# A DUF1064 Domain Protein and the Antibody Fv Around It

The target is a DUF1064 domain-containing protein from Alcaligenes, shown here as what may be one domain of it.

Target sequence: MDLTTPLHQEVPRAITRTPAHRYKELQVLQQRGQIRQLVQQPSWSLVPRFFSHLVPACRIRYIADFAYTDNSSGHRIVEAGRDTESLFQGIQRVLLTWVHGITVHRA

Starting antibody Fv, heavy and light chains: VH: QVQLVQSGAEVKKPGASVKVSCKASGYTFTDYFMNWVRQAPGQGLEWMGLIFPLNGYTNYAQKLQGRVTMTTDTSTSTAYMELRSLRSDDTAVYYCARWQPGSGFDYWGQGTLVTVSS VL: DIQMTQSPSSLSASVGDRVTITCKASQNIDGFLGWYQQKPGKAPKRLIYSFYSKLSGVPSRFSGSGSGTEFTLTISNLQPEDFATYYCQQQDDLPFTFGQGTKLEIK

Computed backbone of the complex, before any changes:
Amino acid sequence: MDLTTPLHQEVPRAITRTPAHRYKELQVLQQRGQIRQLVQQPSWSLVPRFFSHLVPACRIRYIADFAYTDNSSGHRIVEAGRDTESLFQGIQRVLLTWVHGITVHRA
Amino acid sequence: QVQLVQSGAEVKKPGASVKVSCKASGYTFTDYFMNWVRQAPGQGLEWMGLIFPLNGYTNYAQKLQGRVTMTTDTSTSTAYMELRSLRSDDTAVYYCARWQPGSGFDYWGQGTLVTVSS
Amino acid sequence: DIQMTQSPSSLSASVGDRVTITCKASQNIDGFLGWYQQKPGKAPKRLIYSFYSKLSGVPSRFSGSGSGTEFTLTISNLQPEDFATYYCQQQDDLPFTFGQGTKLEIK
């Protein structure tokens, strides 16, 4: 008997959670008044612009999937899906927190 | 504990020069930019320029270009700002403030009053 | 040069009030913005940098928000020690320009 691959083993969100699908969910939340100021693909520079005058290749940005304001807490929420993040994107996400104090929620 | 201690107040005549010092302690001096900011009486804050002690890189506000020189002495962890050809509208409190990306101007010197009068 | 336009230039408020101060950049500064408090005869003190939710030695009643070109400092439950002048500053590109300041006075 081969037990190397259980057919009904639970995996973390095996169902596809595409940005398009998540956008529809967030639009519903905004329509209901639970969130506001929904933005797709928000981005931040990880380095102040003046450094590009010194080192032209010194442009490092992070792009998340969504940002919005949670109406109940007043906090700004930044989301990115966890299924497709490269090593480089993961480093950039950690740098976003270090440079800007923004924590990215992994949806 | 990070500390920036500036030299004492100065009174100058128009046409003279002034050199203000800013002695740093409690951190690695060459890891941070040092900025100079001035404030005329009753006025807002004006950025004058910066220096990076590690390599001597400087950038000065355009209106001060040609009249200002910023230097450091890394052996004493001291930054200097010299302003030449003083005018009465250079009367201000002069501050040093350290900076690196990700911090803002997190520590400031106590300020040095420079009065320019005839 | 990036211009920083601060409003209002002054306001009066009472202890316990909630006030907001707005800063507008002439171009996107990617959140490279600081807020400073200055009391008469004293050096400025950093209150907020970028989107950090809390900085050491800064009371929780101070909060910053904003995006793109528009940023807000909110002071809740005003205390006697909060009556001071407040400056915003962009740190994206040289020269690192300040707003003109907002004087907060006790009513």

Everything said here about structure or binding, better or worse, comes from computed predictions; none of it was measured at the bench. Residues are counted from 1 along each chain.

## Light CDR1, CDR2 and CDR3

The first variant carried four light-chain substitutions: Gly31Ser and Phe32Thr in CDR1, Asp93Glu and Phe96Ser in CDR3. It scored far below the parent, so none was kept. In the parent, light Phe32 packed against target Ser45, Val47, Pro48, Val99 and His100, and light Phe96 against target Phe50. Light Asp93 packed on target Arg49 and Phe50 and hydrogen-bonded to His53; Gly31 only grazed His100. The model could not place the variant reliably, so its new contacts are unknown. One likely reason is that two aromatic rings gave way to small polar side chains.

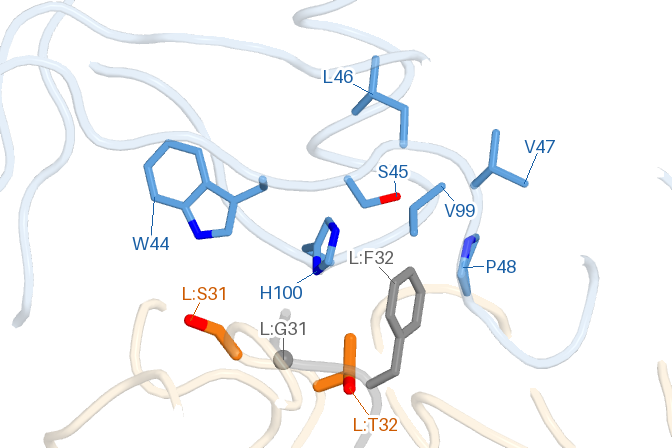
Light Phe32Thr and Gly31Ser near target Ser45, Val47, Pro48, Val99 and His100, with the old side chains gray, the new ones orange and the target blue. Dashes in these pictures mark polar contacts in a single prediction; only those that persist from model to model count as bonds in the text.

Next came light Tyr52Asn in CDR2 together with light Asp93Glu. This pair was expected to hurt, and the parent stayed. Tyr52 had used its side chain to hydrogen-bond to the backbone of target Trp98, while its own backbone paired with His100 and its ring packed on His100 and Gly101. No trustworthy pose emerged for the variant. Asparagine can still hydrogen-bond but has no ring, which may be part of the cost; the change at 93 clouds the reading.

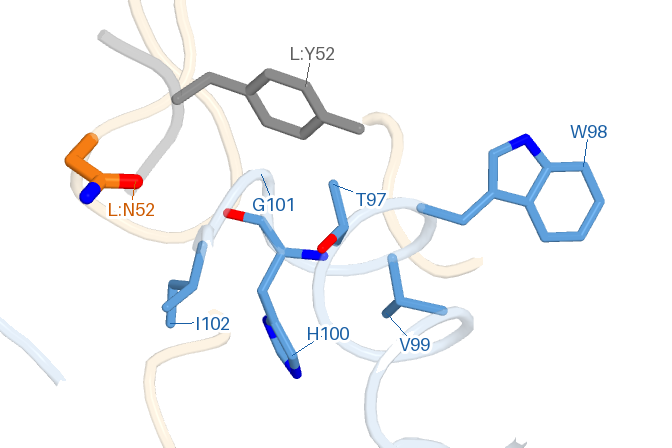
Light Tyr52Asn beside target Trp98, His100 and Gly101.

The third variant combined light Gly31Ser, Phe51Leu, Tyr52Trp and Asp93Tyr. It, too, scored below the parent and was set aside. Light Phe51, next to Tyr52 in CDR2, had packed on target His100 and Ile102 and shared a backbone hydrogen bond with His100. Again the modelled complex was too uncertain to show what replaced those contacts. Tyr93 gave up a negative charge close to target Arg49, a plausible handicap, though four changes at once leave the blame open.

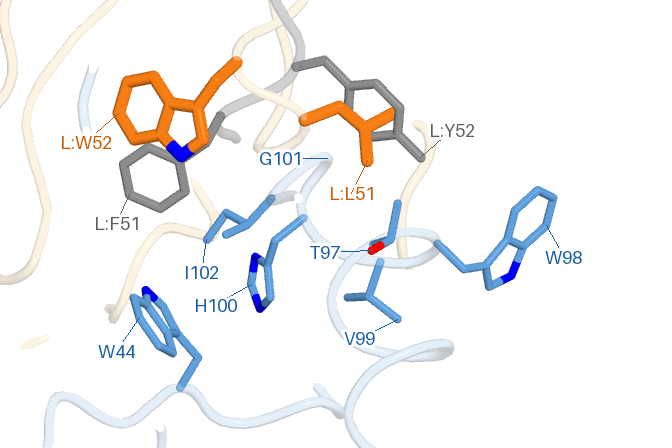
Light Tyr52Trp and Phe51Leu, laid onto the earlier design's pose, near target Trp98, His100 and Ile102.

## Heavy CDR1 to CDR3, with the light loops

Heavy Tyr57Arg in CDR2 was then joined with light Asp92Leu and Asp93Ser in CDR3. The variant scored far below the parent, which remained in place. Heavy Tyr57 had packed on target Leu54. Light Asp92 had done much more: a salt bridge and packing with target Arg49, a side-chain hydrogen bond to that residue's backbone, and backbone pairing with Arg49 and Phe50. With no dependable pose, we can only infer that removing two negative charges beside an arginine was costly.

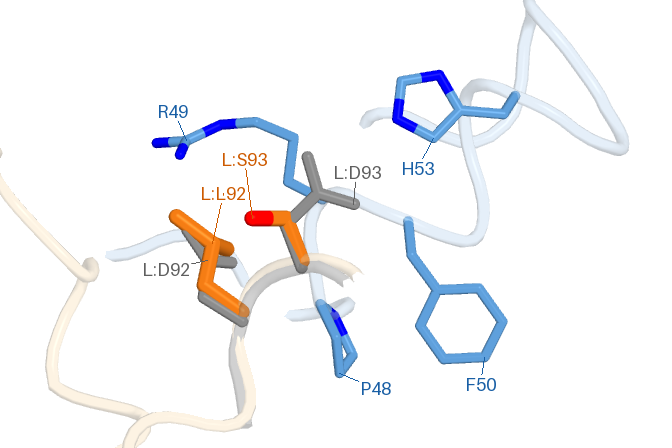
Light Asp92Leu and Asp93Ser, laid onto the earlier design's pose, near target Arg49, Phe50 and His53.

Three neighbors in light CDR1 changed next: Asp30Phe, Gly31Tyr and Phe32Trp. Large aromatics now filled the loop, and the result fell far below the parent; nothing was carried forward. Light Asp30 had packed on target Ser45 and formed a salt bridge with Arg61, which phenylalanine, being uncharged, cannot do. Trp32 kept an aromatic ring but a bulkier one. The prediction did not settle on a pose, so the two effects cannot be separated.

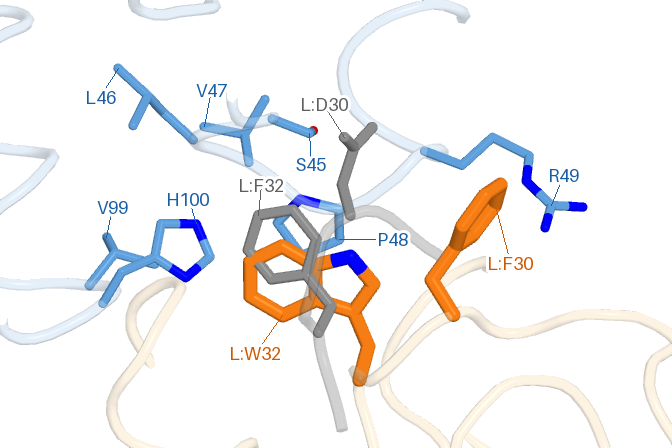
Light Phe32Trp and Asp30Phe near target Ser45, Val47, Pro48, Val99 and His100.

Heavy Phe33Leu in CDR1, heavy Trp99Ile in CDR3 and light Phe51His in CDR2 formed the following variant. It was expected to hurt, and the parent was retained. Heavy Phe33 had packed on target Phe50 and Phe51, and heavy Trp99 on the same two residues plus Pro48. Leucine and isoleucine are greasy but lack rings, so lost aromatic packing is a reasonable suspicion. The model left the new arrangement unresolved.

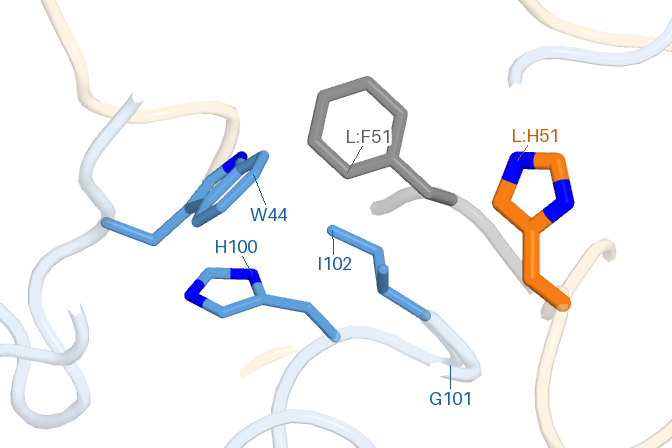
Light Phe51His, laid onto the earlier design's pose, near target His100, Gly101 and Ile102.

Back in light CDR1, Asp30Glu was paired with Phe32Arg. The pair scored far below the parent and was dropped. Glutamate keeps the negative charge that had faced target Arg61, so the more suspect change is at 32, where a charged chain replaced a ring packed largely on nonpolar target residues. That remains an inference: no pose was firm enough to check it.

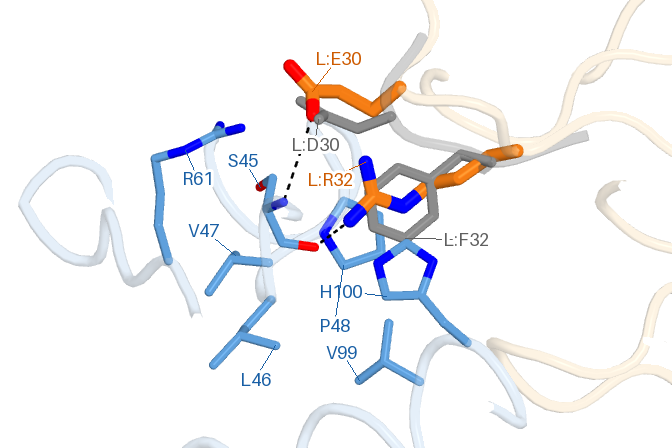
Light Phe32Arg and Asp30Glu near target Ser45, Val47, Pro48, Arg61 and Val99.

Light Asp30Gln, Gly31His, Phe51Tyr and Asp93Gln came together in the next variant. Its score was far below the parent's, and the design stayed unchanged. Glutamine is close to aspartate in character but neutral, so at both 30 and 93 a negative charge facing a target arginine disappeared. That may explain much of the drop, although the predicted complex was too unsure to show it, and the changes at 31 and 51 were not tested apart.

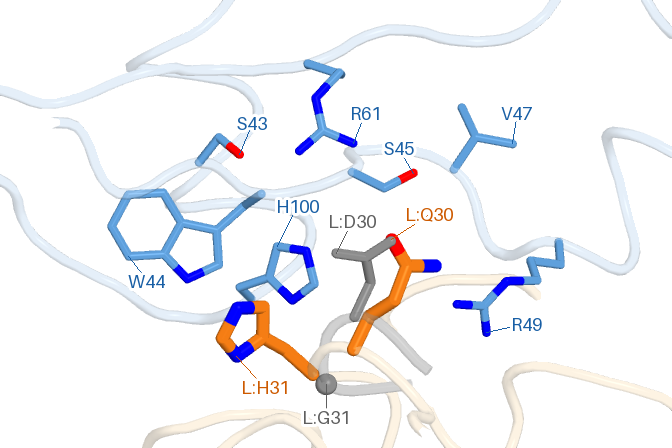
Light Asp30Gln and Gly31His near target Ser45, Arg61 and His100.

## Heavy CDR3 and light CDR1

This variant changed one residue on each chain: heavy Pro101Tyr in CDR3 and light Phe32Tyr in CDR1. It scored above the parent and became the new parent. Heavy Pro101 had packed on target Pro48 and Phe51. Tyr101 packed on Leu46, Val47, Phe51, Trp98 and Val99, with a side-chain hydrogen bond to the backbone of Leu46 and a backbone hydrogen bond to Trp98. Light Tyr32 kept all of phenylalanine's packing and added hydrogen bonds to Ser45 and to the backbone of Ser45, Leu46 and Val47.

There were losses as well: the salt bridge from light Asp30 to target Arg61, and the backbone hydrogen bond between light Phe51 and His100. Heavy Phe33 exchanged target Phe51 for Leu54. Tyrosine offers both a ring and a hydroxyl, which probably suits this mixed surface, but the two substitutions were never separated.

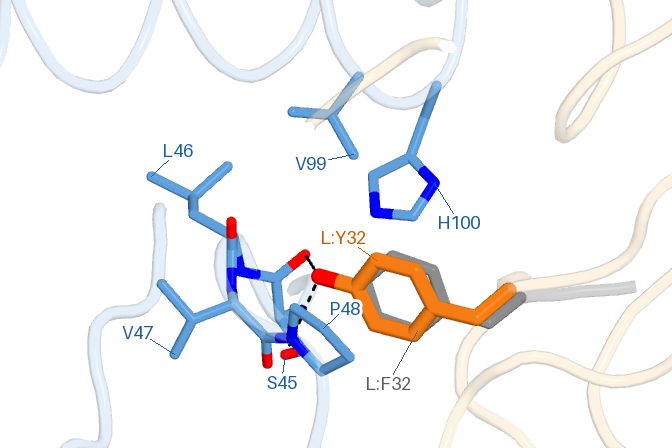
Light Phe32Tyr near target Ser45, Leu46, Val47, Pro48, Val99 and His100.

## Light CDR2 and its neighbors

From the new parent, the light chain took Gly31Ser, Tyr49Phe, Phe51Ile and Tyr52Ala. The variant scored far below the parent and went no further. Positions 31 and 51 kept their slight touch on target His100, and framework residue 49 lost a marginal one on Val99. The large change was at 52. Tyrosine had hydrogen-bonded to the backbone of target Thr97 and Trp98 and packed on Trp98, His100 and Gly101; alanine merely brushed Gly101. Its small, nonpolar side chain is the likeliest weakness.

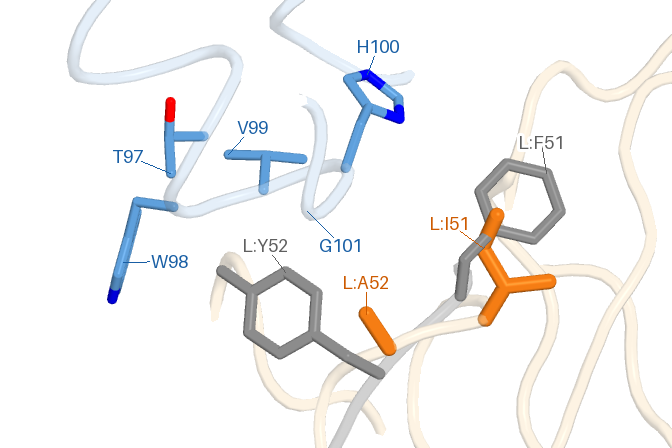
Light Tyr52Ala and Phe51Ile near target Thr97, Trp98, His100 and Gly101.

Heavy Asn55Leu in CDR2, light Tyr52Trp and light Leu94Asn in CDR3 followed. Far below the parent was where this one scored, and the parent stood. Heavy residue 55 had no steady contact before or after. Light Asn94 still packed on target Phe50 and gained a hydrogen bond to His53, yet light Trp52 lost every steady contact. Tryptophan has a ring but not tyrosine's hydroxyl, which may matter here. Some heavy-chain contacts also moved, with heavy Tyr101 no longer packing on target Trp98.

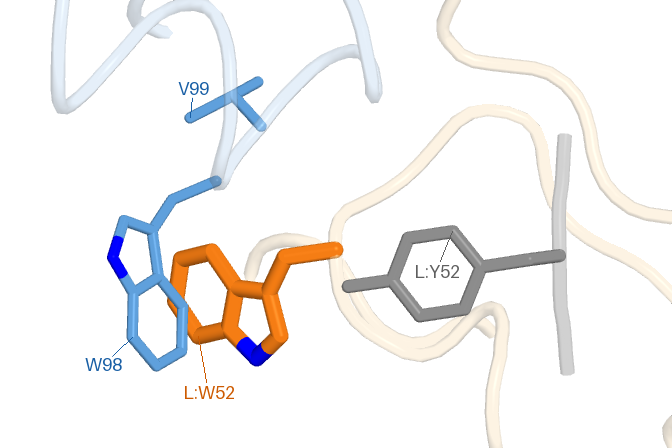
Light Tyr52Trp, with the old binder laid onto the new pose, near target Trp98 and Val99.

Light Tyr52Thr was next combined with Asp92His and Asp93Gly in CDR3. The variant was expected to hurt badly, and all three changes were discarded. In the parent, light Asp92 still held its salt bridge and hydrogen bonds with target Arg49, and light Asp93 packed on the same arginine. Neither histidine nor glycine brings a negative charge to that spot, which fits the drop. The model gave no clear view of the new contacts.

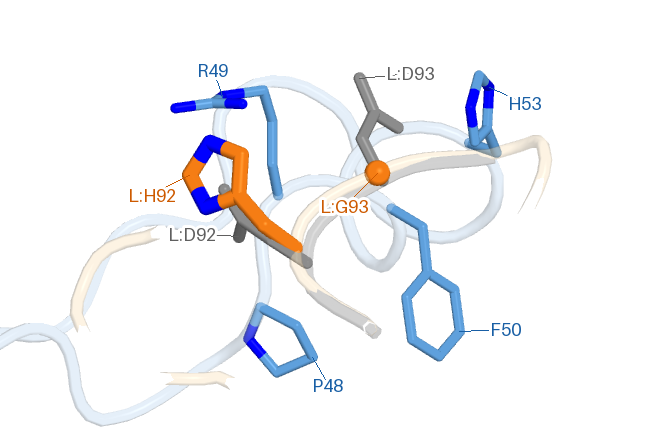
Light Asp92His and Asp93Gly, laid onto the earlier design's pose, near target Arg49, Phe50 and His53.

## Heavy CDR3 and light CDR3

Heavy Tyr101Ser and Gly102Ile were joined by light Leu94Phe. This variant scored far below the parent and was not adopted. Serine keeps a hydroxyl but not the ring that had packed on target Leu46, Val47, Phe51, Trp98 and Val99, so lost packing is the simplest guess. Heavy Gly102 had only skimmed Trp98 and Val99, while light Leu94 had packed on Phe50 and His53. Without a reliable pose, the effects of the bulkier residues at those two places stay unknown.

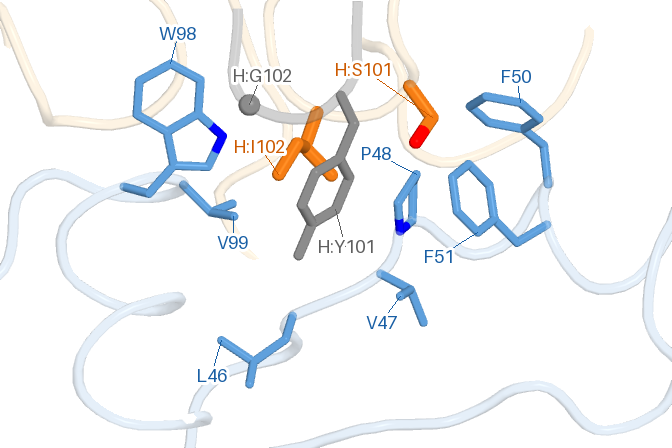
Heavy Tyr101Ser and Gly102Ile, laid onto the earlier design's pose, near target Leu46, Val47, Phe51, Trp98 and Val99.

Heavy Gln100Ala and Ser103Arg, both in CDR3, were combined with light Gln91Asp in CDR3. The trio scored above the parent and was carried forward whole. Heavy Ser103 had just touched target Trp98; Arg103 packed on it and hydrogen-bonded to its backbone, as a longer, polar side chain plausibly could. Heavy Ala100 lost a faint contact with Trp98, and light Asp91 kept the same faint ones with Pro48 and Phe50. Elsewhere, light Tyr52 gained a hydrogen bond to the backbone of His100, while light Tyr32 lost the one to Leu46. Arg103 shows the clearest gain, but the score belongs to all three.

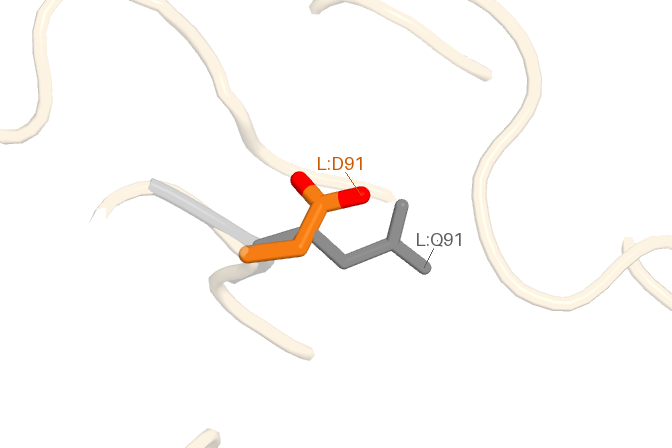
Light Gln91Asp, with no target residue close enough to be drawn.

## Light framework, with CDR1 to CDR3

Four light-chain substitutions arrived together: Asp30Glu in CDR1, Tyr49Arg in the framework, Ser53Leu in CDR2 and Leu94Ile in CDR3. They were expected to help, scored above the parent and replaced it. Glu30 kept the packing on target Ser45 and formed a salt bridge with Arg61, absent from the parent. Arg49 turned a slight touch into hydrogen bonds to the backbone of Trp98 and Val99. Leu53 packed on His100 and Gly101, where serine had only brushed them, and Ile94 held the same contacts as leucine.

Light Tyr32 lost its hydrogen bond to target Ser45, and light Ser50 its packing on His100. Added charge and greasy surface in fitting places may outweigh this, though no single change can claim the gain.

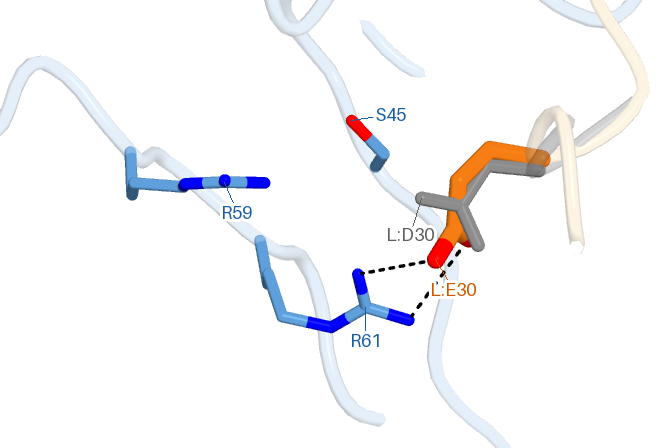
Light Asp30Glu near target Ser45, Arg59 and Arg61.

Heavy Tyr101Met was then combined with light Asn28Glu, Arg49His and Ser53's successor, Leu53Phe. The variant scored far below the parent, which was kept. Met101 packed on target Pro48, Phe51 and Val99 but lost both hydrogen bonds; methionine has no hydroxyl to replace tyrosine's. Light Glu28 kept its backbone hydrogen bond to target Arg49, light His49 bonded to the backbone of His100 instead of Trp98 and Val99, and light Phe53 packed on a different set: Trp44, Arg76, Val78 and Ile102. The whole pose shifted, and heavy Arg103 lost its contacts with Trp98, so the cause cannot be pinned to one residue.

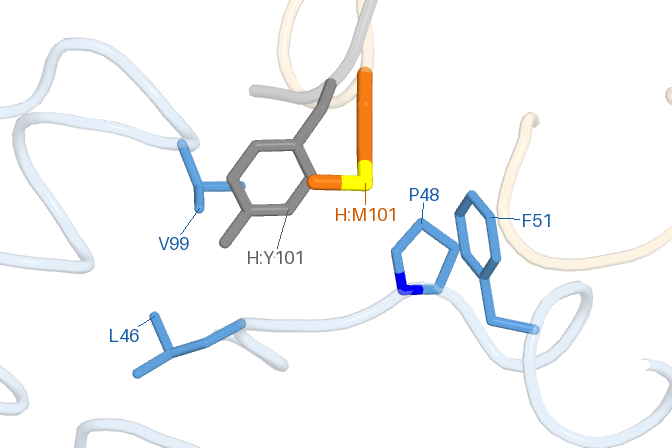
Heavy Tyr101Met, with the old binder laid onto the new pose, near target Leu46, Pro48, Phe51 and Val99.

Heavy Tyr101Asp came with light Arg49His, Asp91Ser and Phe96His. It scored far below the parent, and none of the four was kept. Heavy Asp101 only skimmed target Pro48, light His49 only Val99, and light His96 lost its packing on Phe50. Light Ser91 kept just a faint touch on Pro48. A small charged side chain is a poor match for the mostly nonpolar surface that Tyr101 had covered, which probably contributed, alongside the losses at 49 and 96.

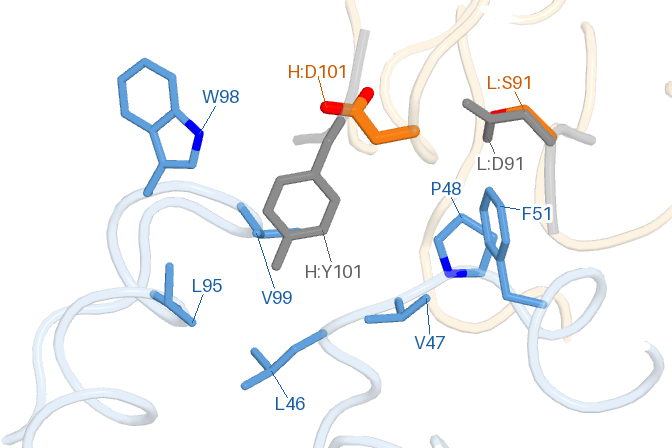
Heavy Tyr101Asp and light Asp91Ser near target Leu46, Val47, Pro48, Phe51, Trp98 and Val99.

## The complex as a whole

The best design overall was the variant that brought in light Glu30, Arg49, Leu53 and Ile94, on top of the heavy Ala100, Tyr101 and Arg103 and light Tyr32 and Asp91 already in its parent. It scored far above the starting antibody, and its predicted interface was confident.

Best design, heavy and light chains: VH: QVQLVQSGAEVKKPGASVKVSCKASGYTFTDYFMNWVRQAPGQGLEWMGLIFPLNGYTNYAQKLQGRVTMTTDTSTSTAYMELRSLRSDDTAVYYCARWAYGRGFDYWGQGTLVTVSS VL: DIQMTQSPSSLSASVGDRVTITCKASQNIEGYLGWYQQKPGKAPKRLIRSFYLKLSGVPSRFSGSGSGTEFTLTISNLQPEDFATYYCQQDDDIPFTFGQGTKLEIK

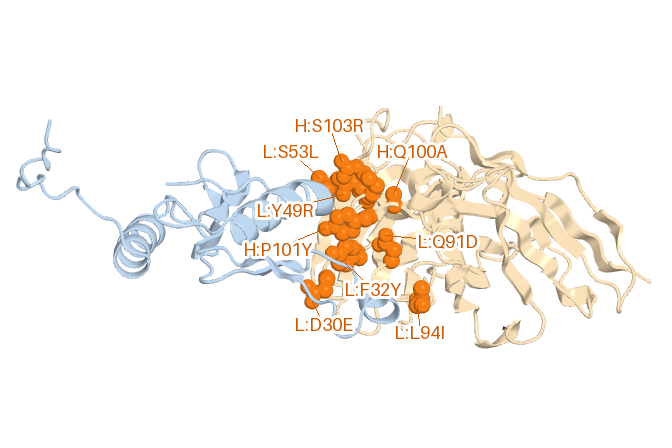
The whole final complex, with the target pale blue, the binder pale orange and the side chains that differ from the start as orange spheres.

## What this target wants from a binder

The predictions favor tyrosine at heavy 101 and light 32, where a ring meets a largely nonpolar surface and a hydroxyl can reach the target's backbone. Serine, methionine and aspartate at heavy 101 all came with large drops, as did threonine, tryptophan and arginine at light 32, always alongside other changes.

They also favor negative charge facing the target's arginines. Light Asp92 pairs with Arg49, and both substitutions there accompanied large drops. At light 30, glutamate can reach Arg61, but it appeared in both a losing and a winning variant, so it helps only in the right company. Light Asp93 is best left alone: even glutamate there came with losses, never tested by itself.

Along target Trp98 to Gly101, the predictions favor side chains that hydrogen-bond to the backbone: light Tyr52 and Arg49, and heavy Arg103. Every replacement of Tyr52 accompanied a drop, and histidine at light 49 did so twice. Leucine at light 53 suits its place, whereas phenylalanine appeared in a shifted pose.

Around target Phe50, Phe51 and Leu54, they favor keeping heavy Phe33, Tyr57 and Trp99 and light Phe96, with leucine or isoleucine at light 94. What to avoid is trading these rings for small or polar groups, or placing charge on greasy surface. Since most substitutions traveled in groups, these are leanings to test one at a time, not rules.